Substitutions in an antibody Fv modelled against membrane-anchored ubiquitin-fold protein 6

The target was membrane-anchored ubiquitin-fold protein 6 from Arabidopsis thaliana.

Target sequence: MAGEEDWIELKFRLADGTDIGPSKYNQSMTVSSLKEKLISQWPKDKENTPKTVNDMKLINAGKILENNRTLAESRLPVCELPGMIITMHIVLRLPTLDKKSEKLQNDPPMKNRCVC

Starting Fv, numbered sequentially along each chain: VH: EVQLVESGGGLVQPGGSLRLSCAASGFTLSDFDMNWVRQAPGKGLEWVGEILDGDPSPTTHYAESVKGRFTISRDDSKNSLYLQMNSLKTEDTAVYYCARIDNWIFPNLSEELNKQPWGQGTTVTVSS VL: DIVMTQTPLSLSVTPGQPASISCKSSQSLLSYLGVTALNWVLQKPGQSPQRLIYEASKRSSGVPDRFSGSGSGTDFTLKISRVEAEDVGVYYCMQLLSLPTFGQGTKLEIK

Predicted starting complex, target first:
């Protein structure tokens, strides 16, 4: 029961009216980690997967969720009713520079640069 | 309420530098894409550049006419946007506006999220 | 850069009559997310610009329903069904698909 209270069920509404989820997420997860998970699990039948956390906003009750906060800190309406699913809206960034990748740096990211 | 106020305009000689400020109130500036737009006397609007929302290293983009000379930055602790203008030319003479112009596909969830405020503008004159 | 071309550049209209402003882009403004990245902006005399229309056809909050936007791809139109004295100013189309660019502006005057 205590572990179950740490989990919330979220559904994500896209601009086209379709949904991702619902699925359960731990409330200790940061908003940025949630966005990374959504990007990694983006439905393959959807065109144009967002590329980074900064290309996505999550909105609940008219408020933009902050990347650095946990879901618990985001004051979601975690529920008074069993089985309640919280709906978030996913807002995606339009591309802002068609030519910015034209002169991308030649070095790919190297895994051996991690701070560990 | 949502408001943007520019300052820092003035008279400067060609080759000089000037820093414009834009103070935001009623919203968290770093949650939105912010823009500078200018208007030369008697002319139309010209986009100058943008700073995208994002942490910790926000992406910036510039119009070709100012690239390499102008730099956009923000200070989240002051909720303020800046435009550093270097190597100024007479054709940079304009009223400079800061504006919230988002590149997001916002659903109609909230009018506040769909607002695109512009400041009142600050005048930059580049003249000998 | 995407070039935005407005016609006419100046328009003189008798109050109560309709007005129509055309905007053409050098390439399609339909994003791969299915949204048309075109705004219409009005700058009234002595004022800062304000957005009238976004996504080619959606009115911003507080914009009267006599304003309508239409078009797709590269051809767009702003219409005012019945021009009023308060509608004077310069109208700009603006694209957001890439680095933002504006049309040259259309000055609307009352005759």
């Amino acid at each position: 029961m205590a572990g179950e209270e740490d989990w919330i069920e979220l559904k994500f509404r896209l601009a086209d009216g379709t949904d991702i989820g619902p699925s359960k997420y731990n409330q200790s997860m940061t908003v940025s980690s949630l966005k990374e998970k959504l990007i990694s699990q983006w439905p393959k039948d959807k065109e144009n997967t967002p590329k980074t956390v900064n290309d996505m906003k999550l909105i609940n009750a008219g408020k933009i969720l902050e990347n650095n906060r946990t879901l618990a800190e985001s004051r979601l309406p975690v529920c008074e009713l069993p089985g309640m699913i919280i709906t978030m809206h996913i807002v995606l960034r339009l591309p802002t520079l068609d030519k910015k990748s034209e002169k991308l740096q030649n070095d790919p990211p190297m895994k051996n640069r991690c701070v560990c | 309420e949502v408001q943007l106020v520019e300052s820092g305009g003035g008279l400067v000689q060609p080759g000089g530098s000037l820093r414009l400020s834009c103070a935001a109130s009623g919203f968290t500036l770093s949650d939105f894409d912010m823009n500078w737009v200018r208007q030369a006397p008697g002319k139309g609007l010209e986009w100058v550049g943008e700073i995208l929302d994002g942490d910790p290293s926000p992406t910036t983009h510039y119009a070709e006419s100012v690239k390499g000379r102008f730099t956009i930055s923000r200070d989240d602790s002051k909720n303020s946007l800046y435009l550093q203008m270097n190597s100024l030319k007479t054709e940079d003479t304009a009223v400079y506006y800061c504006a919230r112009i988002d590149n997001w596909i916002f659903p109609n969830l909230s009018e506040e999220l769909n607002k695109q405020p512009w400041g009142q503008g600050t005048t930059v004159t580049v003249s000998s | 850069d995407i070039v935005m071309t407005q016609t006419p550049l100046s328009l003189s209209v008798t109050p109560g009559q309709p007005a129509s402003i055309s905007c053409k882009s050098s390439q399609s403004l339909l994003s791969y997310l299915g949204v048309t990245a075109l705004n219409w902006v009005l700058q009234k005399p002595g004022q800062s610009p304000q957005r009238l229309i976004y996504e080619a056809s959606k009115r911003s909050s507080g914009v009267p329903d006599r304003f309508s936007g239409s078009g797709s791809g590269t051809d767009f139109t702003l219409k005012i069904s019945r021009v009023e004295a308060e509608d004077v100013g310069v109208y700009y189309c603006m694209q957001l698909l890439s680095l933002p660019t504006f049309g040259q502006g259309t000055k609307l005057e009352i005759k």

None of these antibodies was made or assayed, and all structures and binding effects are computed predictions.

The first design combined heavy Asn103Glu and light Leu33Asn. The asparagine, in CDR-H3, had formed a backbone hydrogen bond with target Leu94, and the leucine, in CDR-L1, had rested against target Leu92 and Leu94. The pair was predicted to impair binding, so the starting Fv remained the incumbent. Heavy Glu103 formed a salt bridge with target Lys99, but the antibody shifted and lost its backbone bonds to target Leu92 and Leu94, probably too much for one ion pair to offset.

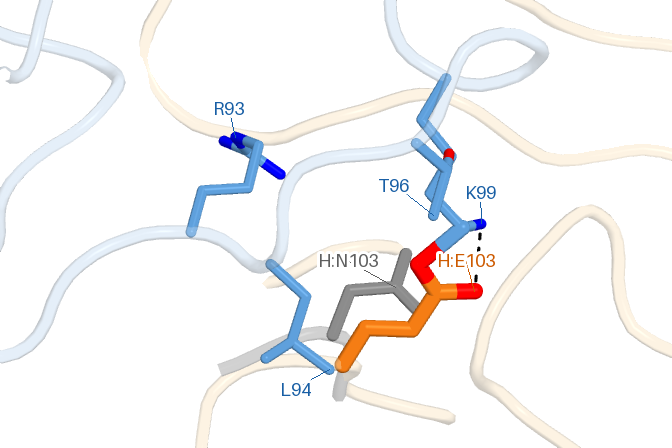
Heavy Asn103Glu near target Leu94 and Lys99, with the old side chain gray, the new one orange and target residues blue. Throughout, dashed lines are the polar contacts of just the one model drawn; some don't hold up in repeat predictions, and the text doesn't count them.

Heavy Asp55Tyr, Leu109His and Leu113Asn replaced a CDR-H2 aspartate that grazed target Asn54 and Asn68 and two CDR-H3 leucines, one against target His89 and the other against target Ile59, Gly62 and Ile64. Predicted binding was essentially unchanged. The tyrosine met target Ser32 and Asn67, while the leucine contacts faded and heavy Asp53 lost its salt bridges. Gains and losses may have cancelled.

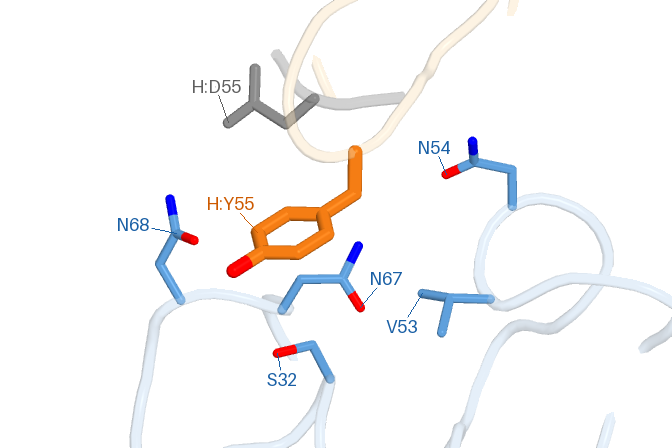
Heavy Asp55Tyr with target Ser32, Asn54 and Asn67.

Heavy Asp53Glu was next paired with heavy Trp104Phe. The CDR-H2 aspartate had bridged target Lys57 and Arg93, and the CDR-H3 tryptophan had covered target Asp55 through Lys57 and Val91 through Arg93. This design was predicted to impair binding. Glutamate kept only the arginine bridge, the smaller ring left target Asp55 and Met56, and heavy Ile105 lost its backbone bond to target Leu92. Either substitution could have been responsible.

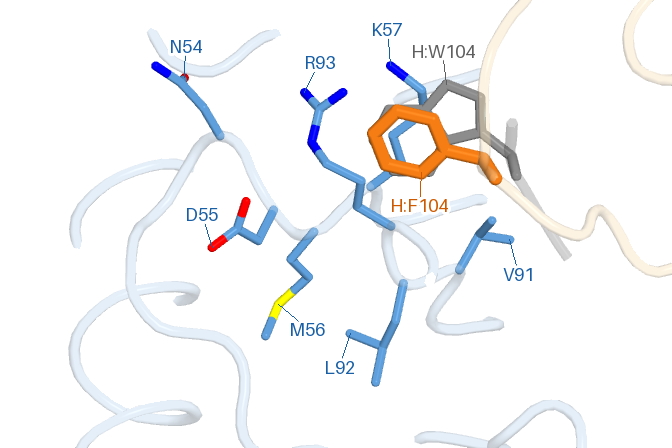
Heavy Trp104Phe with target Lys57, Val91 and Arg93.

Heavy Glu50Ser, Trp104Ile and Leu113Thr altered a CDR-H2 residue that skimmed target Thr96, the same tryptophan, and the leucine over target Ile59 and Ile64. Together they were predicted to impair binding severely. No reliable bound arrangement emerged, although the smaller, branched side chains plausibly covered the target's strands poorly.

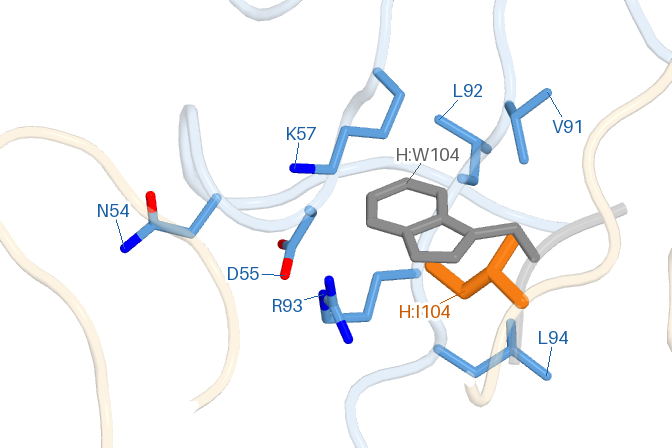
Heavy Trp104Ile with target Lys57, Val91 and Arg93.

Heavy Trp104Asn put an amide where the ring had met target Lys57 and Arg93, while light Leu96Met changed a CDR-L3 residue without lasting contacts. The combination was predicted to impair binding. The complex was too uncertain to interpret, leaving loss of the ring as a likely but unproven cause.

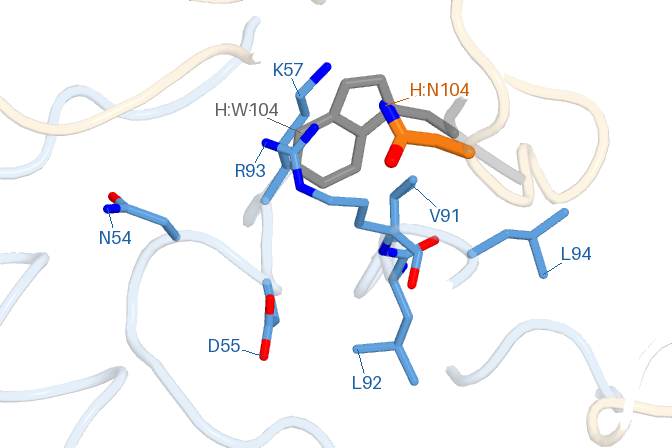
Heavy Trp104Asn with target Lys57, Val91 and Arg93.

Another design combined heavy Asp53Glu and Trp104Asp, both at positions touching target Lys57 and Arg93, with light Leu97Ile, where leucine had brushed target Pro95 and Thr96. A large impairment of binding was predicted, and the antibody could not be placed with confidence. A carboxylate apparently could not replace aromatic packing, even beside basic residues.

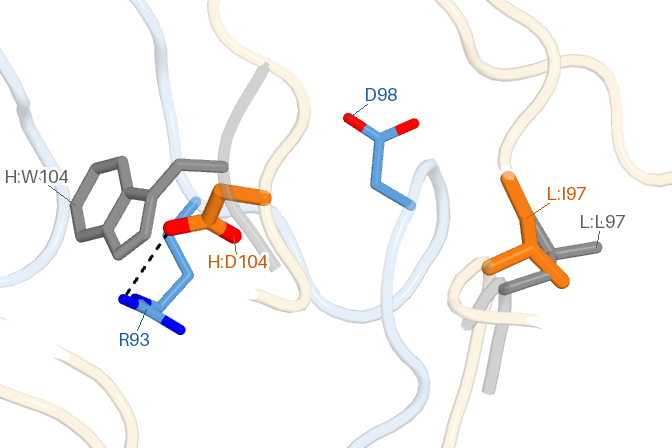
Heavy Trp104Asp and light Leu97Ile with target Arg93 and Asp98, the old binder superimposed on the new pose.

Heavy Asp53Ser and Trp104Asp changed the same partners of target Lys57 and Arg93, alongside light Ser98Leu at the fringe of target Thr96 through Asp98. These were predicted to impair binding greatly. Again no dependable pose was available, and the shared loss of tryptophan was the simplest explanation.

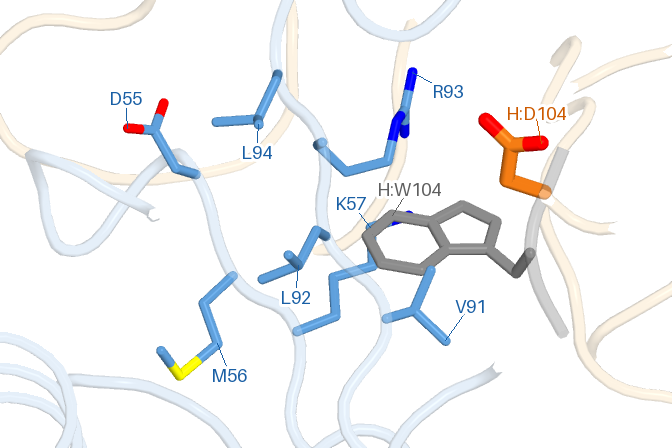
Heavy Trp104Asp with target Lys57, Val91 and Arg93.

Heavy Asp31Leu, Asn103Lys and Trp104Phe followed. The CDR-H1 aspartate had touched target Ile64 and made a backbone hydrogen bond to target Lys57, the asparagine had bonded to target Leu94, and the tryptophan had spanned the strands. The design was predicted to improve binding and became the incumbent. Both of those bonds survived, phenylalanine reached all of the tryptophan's partners, and leucine added contact with target Glu66, although heavy Ile105 lost its backbone bond. Removing a negative charge beside an isoleucine and a glutamate may have helped, but no substitution was isolated.

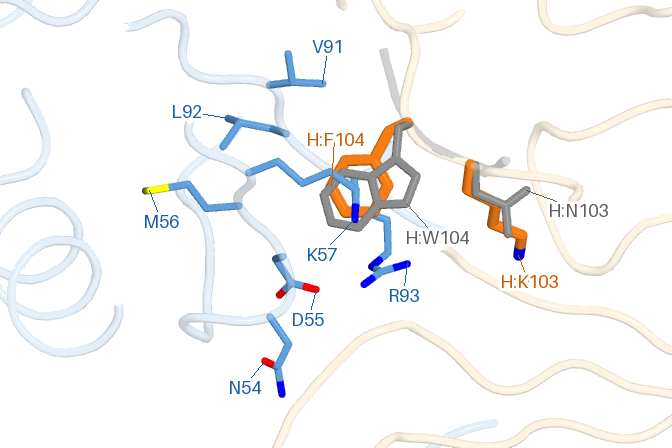
Heavy Trp104Phe and Asn103Lys with target Asp55, Lys57, Val91 and Arg93.

On this background, heavy Phe104His exchanged the ring over the strands, and light Leu33Ile changed a residue now only grazing target Ala15. Little change in binding was predicted. Histidine left target Asp55 and Met56 but hydrogen-bonded to target Lys57, and isoleucine reached target Leu94. A polar ring thus seemed acceptable here.

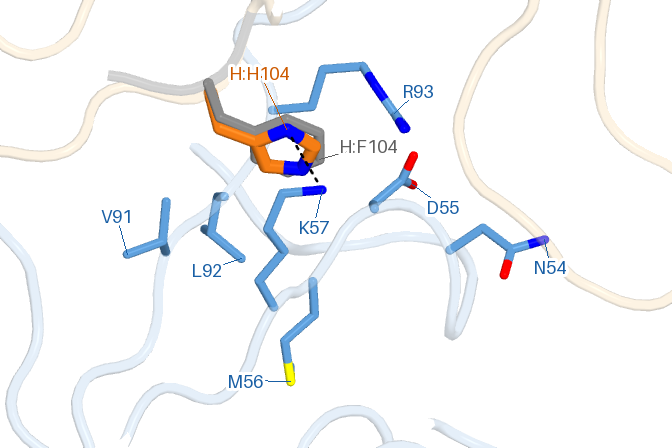
Heavy Phe104His with target Lys57, Val91 and Arg93.

Heavy Asp53Glu, at the bridge to target Lys57 and Arg93, was combined with heavy Gln116Asp, which lay out of steady contact, and light Ser98Gly, near target Thr96 and Leu97. The set was predicted to impair binding slightly. The longer acid bridged only the arginine, while heavy Asp102 took up the lysine, perhaps limiting the cost.

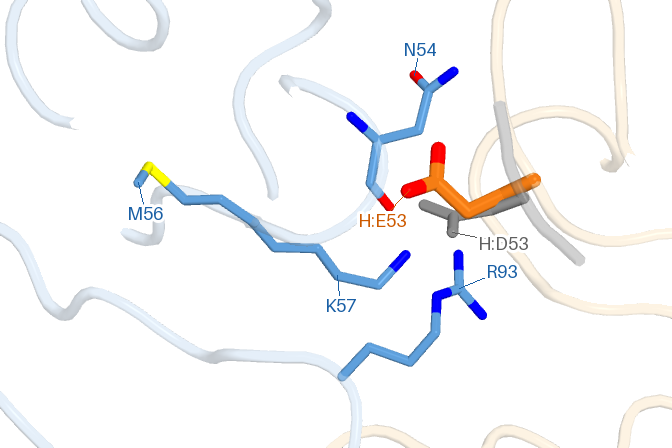
Heavy Asp53Glu with target Lys57 and Arg93.

Heavy Asp53Thr and Leu113Asn and light Tyr32Ser removed that bridging acid, the leucine on target Ile59 and Ile64, and a CDR-L1 ring against target Asn48 and Pro95. Predicted binding stayed about level. Threonine hydrogen-bonded to target Arg93, asparagine to the backbone of target Gly62, and serine to target Asn48. These bonds, with a bridge from heavy Asp102 to target Lys57, probably compensated.

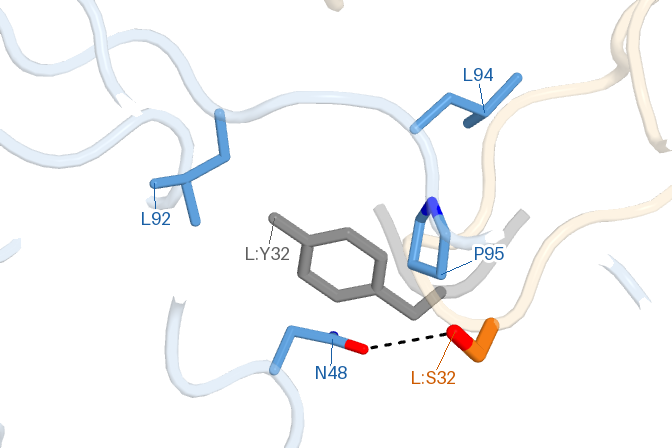
Light Tyr32Ser with target Asn48 and Pro95.

Heavy Asp53Glu was then joined by heavy Lys103Asn and light Leu33Ile, changing the bridge to target Lys57 and Arg93, the backbone partner of target Leu94 and a faint contact with target Ala15. The design was predicted to leave binding much as it was. Glutamate held the arginine, heavy Asp102 the lysine, and isoleucine settled against the alanine. Asparagine preserved the backbone bond, suggesting that heavy Lys103 was dispensable as a side chain.

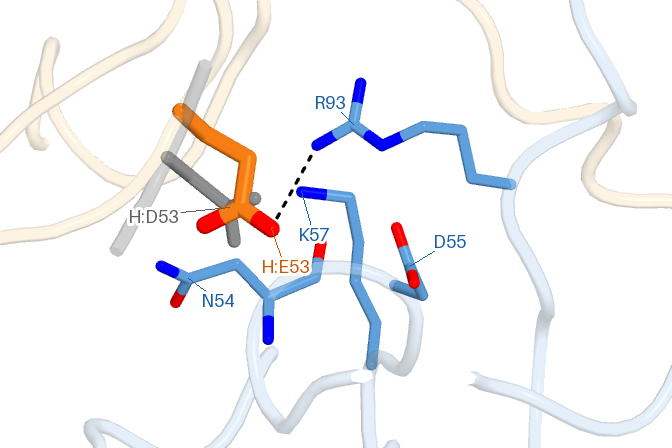
Heavy Asp53Glu with target Asn54, Lys57 and Arg93.

Heavy Asp55Glu, Pro56Gly and Phe106Tyr replaced an aspartate just reaching target Asn54, a neighbouring proline without stable contacts, and a CDR-H3 ring lying on target Lys57, Ile59 and Val91. They were predicted to improve binding, and all three were carried forward. Tyrosine retained the packing and added a hydrogen bond to the lysine, which also paired with heavy Asp102. Glutamate bonded to target Asn68, while heavy Leu109 left target His89. The added polar contacts plausibly contributed, and glycine may have let CDR-H2 adjust.

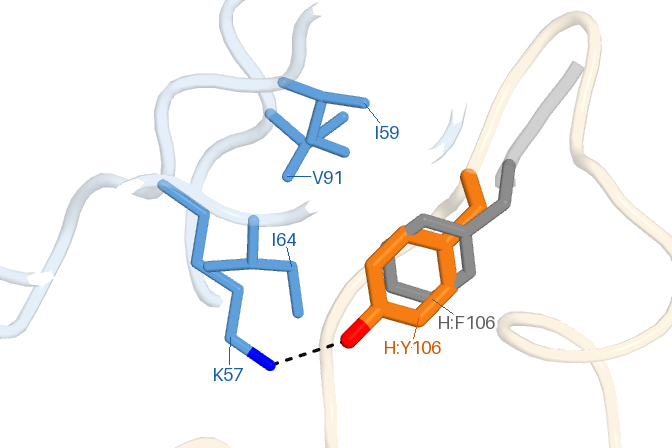
Heavy Phe106Tyr with target Lys57, Ile59 and Val91.

Heavy Lys103Glu and Phe104Pro changed the backbone partner of target Leu94 and the ring on target Lys57 and Val91 through Arg93. The pair was predicted to impair binding severely. In a shifted pose, glutamate bridged target Lys57 instead of holding the backbone, and proline scarcely reached target Val91. Proline, lacking both an aromatic face and an amide hydrogen, probably disrupted the loop's fit.

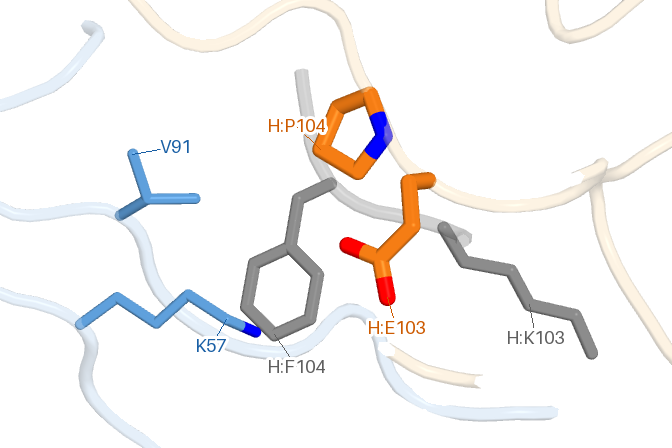
Heavy Phe104Pro and Lys103Glu with target Lys57 and Val91, the old binder superimposed on the new pose.

Heavy Leu31Ser and light Tyr32Gln replaced the leucine against target Ile64 and Glu66 and the tyrosine against target Asn48 and Pro95. Impaired binding was predicted. The antibody moved, serine lost target Glu66, and glutamine exchanged target Asn48 for a hydrogen bond to target Lys100. Because serine had been tolerated in place of light Tyr32, the lost leucine was the likelier cause.

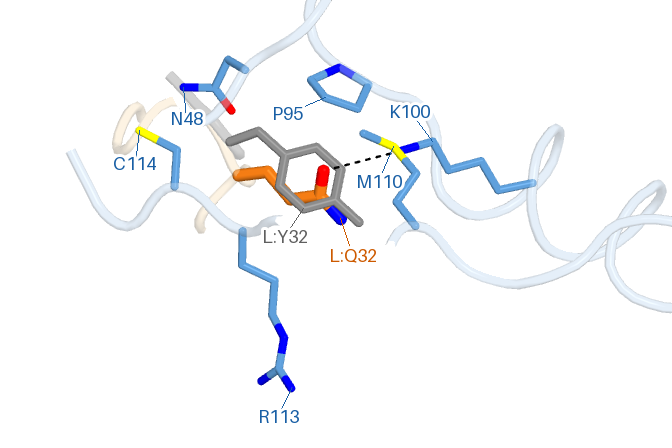
Light Tyr32Gln with target Asn48, Pro95 and Lys100.

Heavy Leu52Glu changed a CDR-H2 residue lying against target Arg93, and light Pro100Leu a CDR-L3 residue with no persistent contact. This design was predicted to improve binding and replaced the incumbent. The pose shifted, glutamate added a salt bridge while still lying against the arginine, and heavy Leu109 regained target His89. Charge complementarity was the likely benefit, although light Leu100, still out of contact, could have acted indirectly.

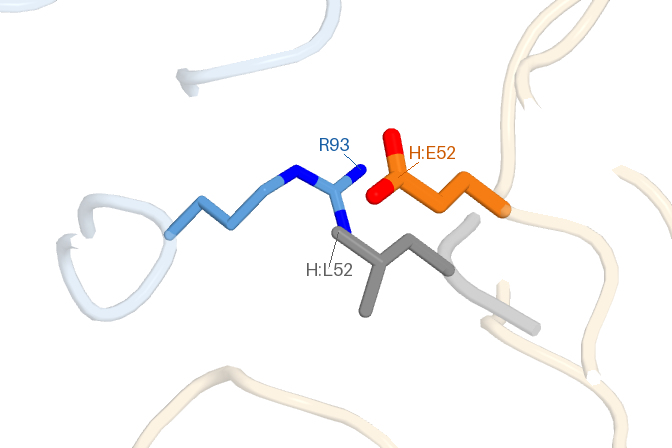
Heavy Leu52Glu with target Arg93.

That design was the best overall, carrying heavy Asp31Leu, Leu52Glu, Asp55Glu, Pro56Gly, Asn103Lys, Trp104Phe and Phe106Tyr with light Pro100Leu. Its interface was modelled with confidence, and it was predicted to bind far better than the starting Fv.

Final sequence: VH: EVQLVESGGGLVQPGGSLRLSCAASGFTLSLFDMNWVRQAPGKGLEWVGEIEDGEGSPTTHYAESVKGRFTISRDDSKNSLYLQMNSLKTEDTAVYYCARIDKFIYPNLSEELNKQPWGQGTTVTVSS VL: DIVMTQTPLSLSVTPGQPASISCKSSQSLLSYLGVTALNWVLQKPGQSPQRLIYEASKRSSGVPDRFSGSGSGTDFTLKISRVEAEDVGVYYCMQLLSLLTFGQGTKLEIK

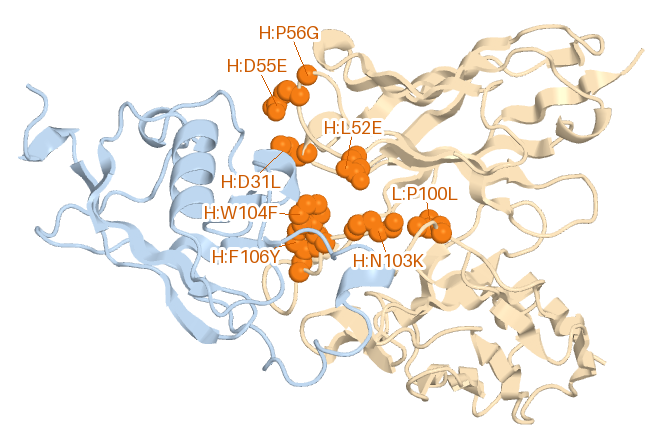
The final complex, with the target pale blue, the binder pale orange and side chains that differ from the start as orange spheres.

Overall, the predictions favored aromatic rings over the target's strands and acids around its Lys57 and Arg93. Heavy position 104 accommodated tryptophan, phenylalanine or histidine, and tyrosine at heavy 106 combined packing with a hydrogen bond. Heavy Asp33, Glu52, Asp53 and Asp102 supplied the salt bridges, although heavy Asp53 was replaceable in some combinations. The favored design also set heavy Leu31 and the more tolerant heavy Leu113 against target Ile64, and kept the backbone bond to target Leu94, which either asparagine or lysine at heavy 103 supported. The predictions disfavored isoleucine, asparagine, aspartate or proline at heavy 104, glutamate at heavy 103 and serine at heavy 31, though each was examined only alongside other substitutions.